# Side-chain requirements of a minibinder for a DUF5082 protein

The starting design was a 94-residue minibinder whose two helices and connecting loop lay against a largely helical DUF5082 domain-containing protein from Bacillaceae.

Target sequence: MSLFYYYGLLKEKREQLQRLKDCDSKLHRNQQELSGYRKMIESPELSAQTWQGTLANSFNEIRHEGMLHYFNDIEINQFHEVFSILTSKMQQTRSEIESIEHIIQIMQLEEKNSEHQK

Starting design: MERKEKEEARKKKAALALWVIYAFMFFFKFRTKIKKALKYTPPLFDSEEYEDIYRRLDKSAKRMEELLRRLLKLIERALKRAERRRKRRRRRER

Predicted complex (target, then binder):
Amino acid sequence: MSLFYYYGLLKEKREQLQRLKDCDSKLHRNQQELSGYRKMIESPELSAQTWQGTLANSFNEIRHEGMLHYFNDIEINQFHEVFSILTSKMQQTRSEIESIEHIIQIMQLEEKNSEHQK
Amino acid sequence: MERKEKEEARKKKAALALWVIYAFMFFFKFRTKIKKALKYTPPLFDSEEYEDIYRRLDKSAKRMEELLRRLLKLIERALKRAERRRKRRRRRER
């Protein structure tokens, strides 16, 4: 009964770790997709042959000073915060798994010793 | 000659408007992908962590949306100014 409890808990923690790994993998792919879109924000260049003047200068200012600011915050700062939380939770879950594995190993050895002595 | 250059400039401004619309679509889809990826972890994040992540993402997305709307208005103003200049020129030639 005690071994069955710890085997059940181990299975649960391993599933939790896998869900965290899947989330981390998906978010890294999403970050790469966002990073690939940067060129679209920086292009097209405005010139005399496309658009120039006061309104075009305002357009460029909003694009380069405003949009890239929020783009960089999401790509770098917000993703780094989420990855930091994920890394911490994965490490915690790994430590719990190791502890449960150790308990199971001890209980298996005690069960073998009890059987052998009798 | 000059007419063709102005028509090409108008087409390029219309292309910039499409560029802005595609930017709206990209960030909407991107935000949805992030929320979907985080959906599978709720038992492992506490509710405050989850809400803080979404709140910051949604705030930045709303700011981006506001900037994109301002870009569309600038394009619209530029097109209207070009049309008014064309109408004034035609009246003087008559």

All structures and binding effects described here were computed, not measured.

At one end of the interface, binder L16, W19, L71 and I75 met a hydrophobic patch around target W51 and F59. In the middle, binder M64 and L67 rested on target M67 and Y70, while at the other end the loop reached target L20 and K89. Each variant carried replacements in the best binder so far, the template, and was compared with it.

## The helical faces and their polar edges

The first variant paired F26L, at a helix 1 ring touching target E33, L34 and Y37, with E83Y, which lay outside the interface. Applied to this binder, the pair was predicted to be detrimental to binding. Leucine reached only target Y37, suggesting that it covered this surface too sparsely.

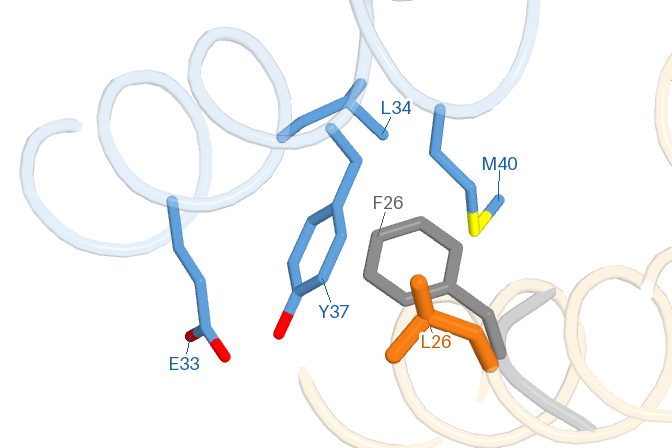
F26L beside target E33, L34, Y37 and M40, with the old side chain gray, the new one orange and target residues blue. Throughout, dashed lines are the polar contacts of just the one model drawn; the text follows the consensus of the predictions, so the two can differ.

K13L altered a lysine lying against target W51, and R56K an arginine that formed salt bridges with target D73 and E81. Together they yielded predicted binding roughly equivalent to the template's. Leucine touched target T50 and W51, and lysine kept the bridge to target E81, which may have sufficed.

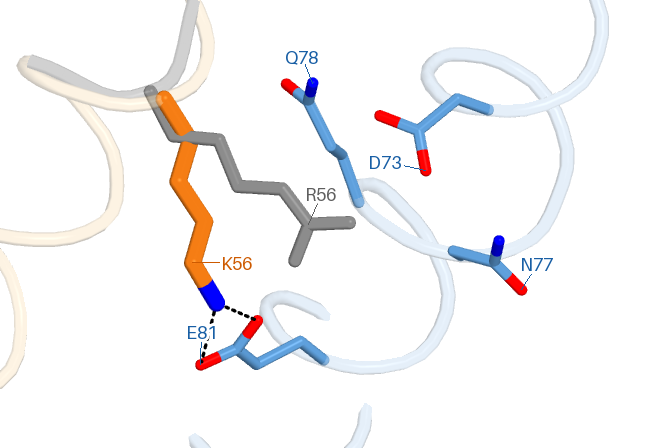
R56K with target D73, Q78 and E81.

E8R, away from the interface, accompanied A37R, beside target K26 and L27, and F45I, at a loop residue resting on target I85, L86 and K89. With these in place, the binder was expected to bind much as before. R37 retained alanine's partners, whereas I45 lost steady contact, a loss that the outcome did not reflect.

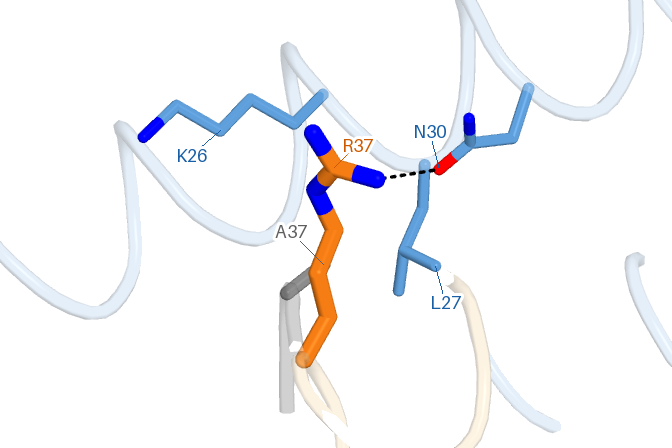
A37R with target K26, L27 and N30.

L38I and Y40T changed residues that only grazed the target, near its L27 and R19 respectively, while L71D changed a leucine seated on target F59 and I62. The modelled binder now bound less readily. I38 settled against target L27, and D71 kept the leucine's neighbours. Placing a carboxylate on that hydrophobic patch was the likeliest cost.

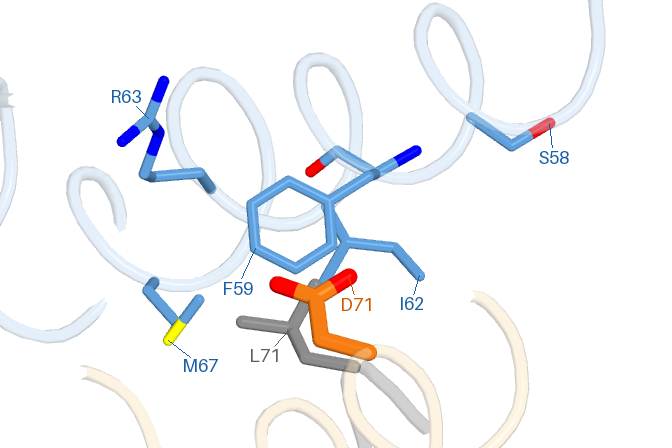
L71D with target F59, I62 and R63.

Y40H, near target R19, was combined with R56W, at the arginine bridging target D73 and E81, and M64F, at a methionine among target M67, Y70 and F71. The combination was predicted to impair binding. Tryptophan gave up the salt bridges, and F64 exchanged target Y70 for I41. Either the lost charge or the rigid central ring could have been responsible.

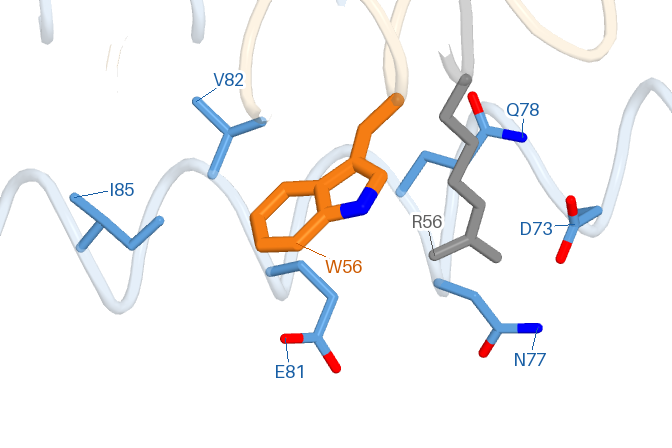
R56W with target D73, Q78 and E81.

F27E replaced a ring touching target Y37 and F71, K33A a lysine paired with target E33, and L44Y a loop leucine against target Q16 and L20. The resulting binder was computed to be comparable to the template. E27 made no steady contact and the salt bridge disappeared, but Y44 added a hydrogen bond to target R19, perhaps in compensation.

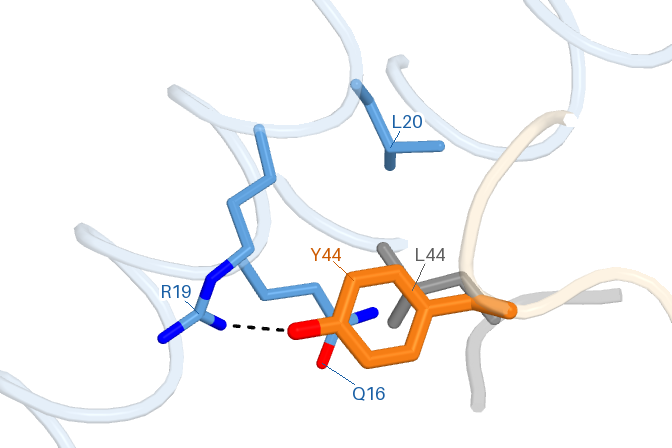
L44Y with target Q16, R19 and L20.

## Helix 1 on the approach to the loop

F30S removed a ring contacting target N30, L34, I74 and F79, and F45I removed the one on target I85, L86 and K89. Once both were introduced, the binder was predicted to bind more loosely. Serine scarcely reached the target and isoleucine had no steady partner, so the combined loss of packing probably mattered. The starting design was still the template.

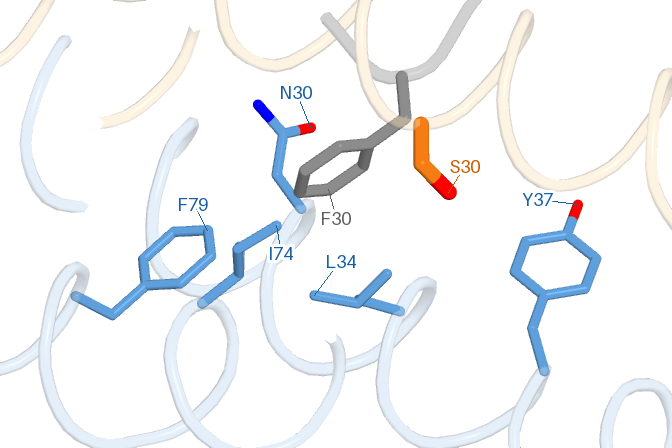
F30S with target N30, L34, I74 and F79.

F30S was then combined with A37N, at the alanine beside target K26 and L27, and R56K, at the arginine paired with target D73 and E81. The binder was now predicted to bind more readily, and this variant became the template. N37 formed a hydrogen bond to target N30, K56 kept the bridge to target E81, and binder F27 gained contact with target I74. Asparagine's amide plausibly suited this polar edge, although its contribution was not isolated.

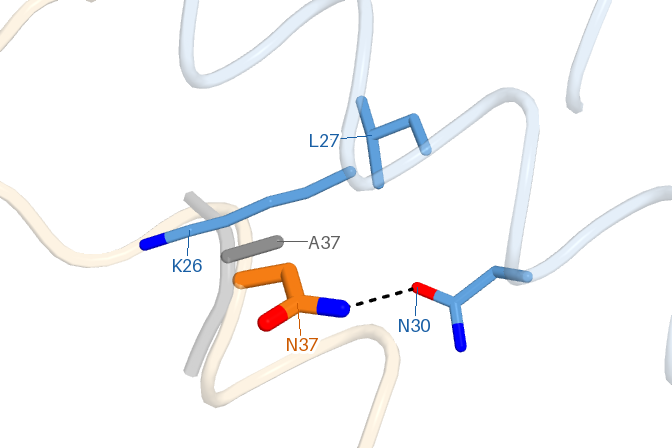
A37N with target K26, L27 and N30.

## The central contacts and the loop

A23I enlarged an alanine just brushing target M40, D52R reversed a negative charge near target E81, and L57F enlarged a leucine on target I74. Applied to the new template, they were predicted to be detrimental. I23 packed against target M40, R52 paired with target E81, and F57 kept the leucine's partners. These apparently favorable contacts did not explain the decline.

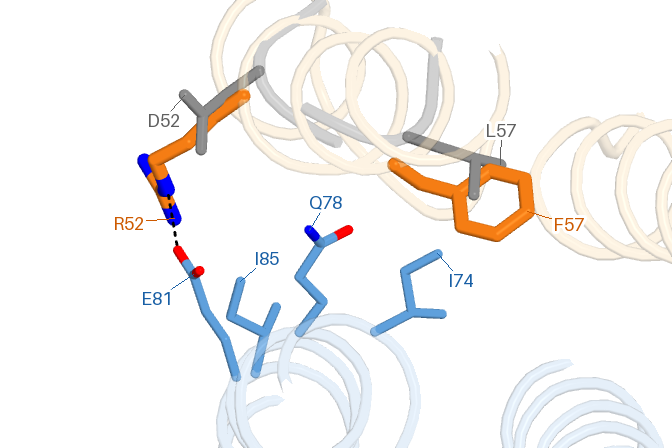
L57F and D52R with target I74, Q78 and E81.

L44D changed the loop leucine, now lying on target R19, L20 and C23, and R70Q shortened an arginine touching target I62. The pair yielded a looser binder in the prediction. Aspartate formed a salt bridge with target R19 but gave up the leucine's packing, while glutamine hardly reached target I62. The ion pair was probably a poor exchange for nonpolar contact.

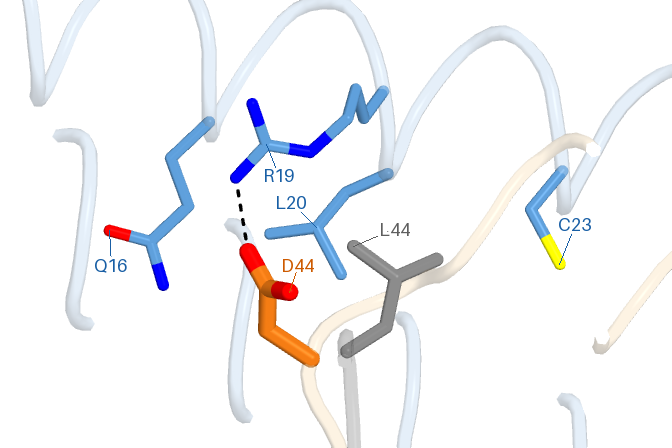
L44D with target R19, L20 and C23.

F26M replaced the ring resting on target Y37, and R70A truncated the arginine on target I62. With both in place, the binder was expected to bind about as before, and neither was retained. Methionine reached target Y37 and M40, whereas alanine only grazed target I62. Both changes may have been minor, or a gain may have cancelled a loss.

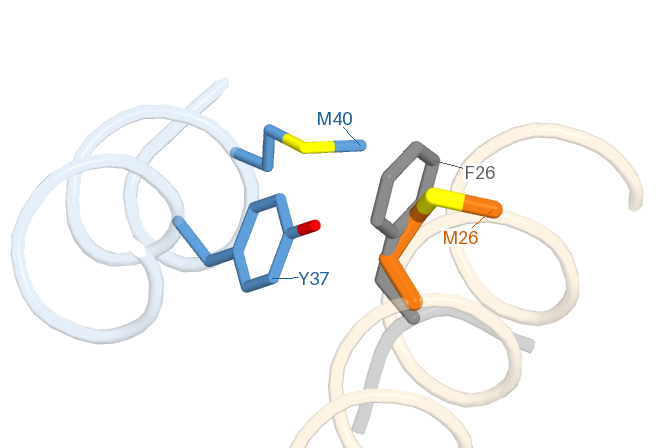
F26M with target Y37 and M40.

L38I and M64I introduced β-branched side chains, the former at a leucine on target L27 and the latter at the methionine on target M67 and F71. The modelled binder now bound less readily. I38 kept its partner, but I64 traded target M67 for Y70. As with M64F, methionine may have fitted better, although L38I had also appeared in an earlier unfavorable variant.

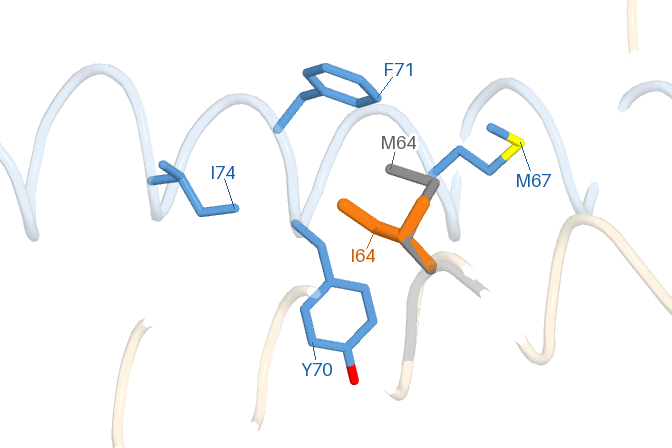
M64I with target M67, Y70 and F71.

F27V and L57F changed residues that both touched target I74, and E49D shortened the glutamate paired with target K89. This set was predicted to be severely detrimental. V27 lost steady contact and D49 lost the salt bridge, while F57 kept the same partners. Earlier variants had tolerated each loss separately, so the large effect may have arisen from their combination or from crowding by F57.

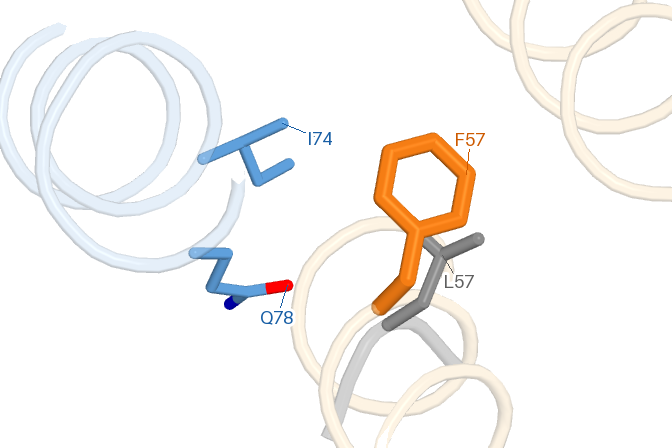
L57F with target I74 and Q78.

## The hydrophobic patch and the charged periphery

F26M, at the ring on target Y37, was next paired with L71M, at the leucine on target F59 and I62. They yielded a binder predicted to be tighter, which became the template. M26 again spanned target Y37 and M40, and M71 added target R63 to the leucine's partners. Since F26M had been neutral alongside R70A, the longer reach of M71 was a plausible source of the gain, though it was never tested alone.

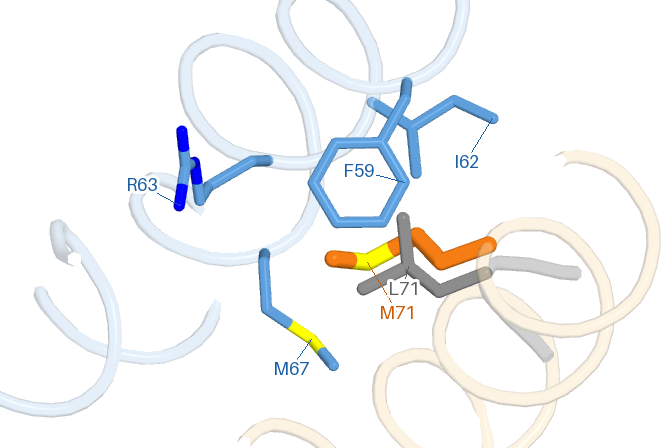
L71M with target F59, I62 and R63.

L44D, at the leucine on target R19, L20 and C23, was joined by D52R, at a residue without a steady partner, and I53L, against target V82. With these introduced, the binder was expected to bind more loosely. D44 hydrogen-bonded to target Q16, R52 paired with target E81, and L53 touched target E81 and V82. However, the loop leucine's packing vanished, as did the hydrogen bonds from binder Y40 to target D22 and C23, again suggesting that aspartate unsettled the loop.

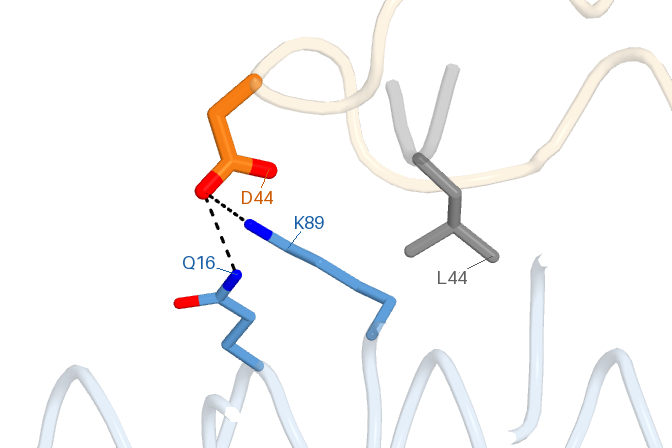
L44D with target Q16 and K89, the old binder superimposed on the new pose.

K33R altered the lysine paired with target E33, and L68E a leucine at the fringe of target M67. The binder was now predicted to bind less readily. Arginine preserved the salt bridge and added target N30, whereas glutamate found no steady partner. A charge beside the hydrophobic patch may have been unfavorable, but the replacements were not separated.

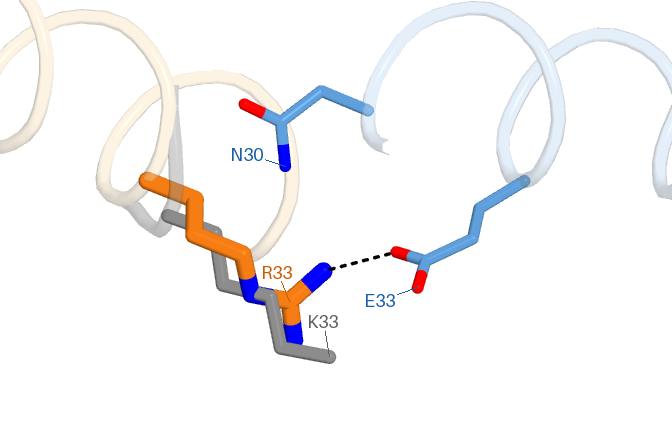
K33R with target N30 and E33.

## The interface as a whole

The best design overall carried F30S, A37N and R56K, followed by F26M and L71M. It was predicted to bind better than the starting design, and its interface was modelled with confidence.

Final design: MERKEKEEARKKKAALALWVIYAFMMFFKSRTKIKKNLKYTPPLFDSEEYEDIYRKLDKSAKRMEELLRRMLKLIERALKRAERRRKRRRRRER

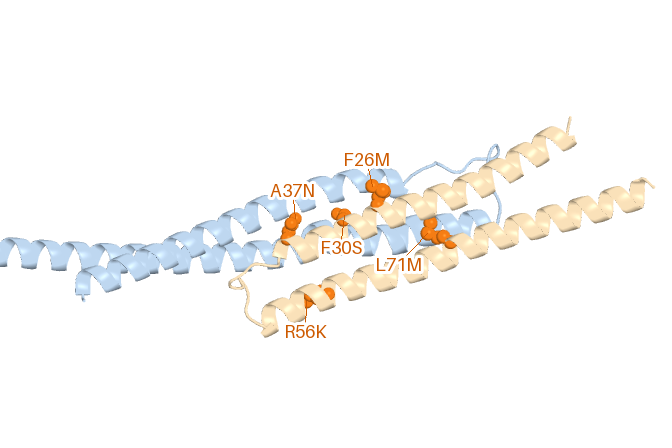
The final complex, with the target pale blue, the binder pale orange and side chains differing from the start shown as orange spheres.

The predictions favored a binder that laid a continuous nonpolar face along this target. Binder L16, W19, L67, L74 and I75 covered the region around target M40, W51, F59 and M67, although they were never varied. Among the residues tried, flexible methionine was favored at binder positions 26, 64 and 71, with leucine at 38 and 57 and a bulky, uncharged residue at 44. At the polar edges, the preferred design offered N37 to target N30, a positive charge at 56 to target E81, and E49 to target K89. A ring at binder position 30 was not essential.

The predictions disfavored variants with acidic residues at binder positions 44, 68 or 71, aromatic rings at 56, 57 or 64, or isoleucine at 38 or 64. A new salt bridge did not by itself signal improvement, particularly where it displaced nonpolar packing. Because every variant combined replacements, these preferences remained inferences about the individual positions.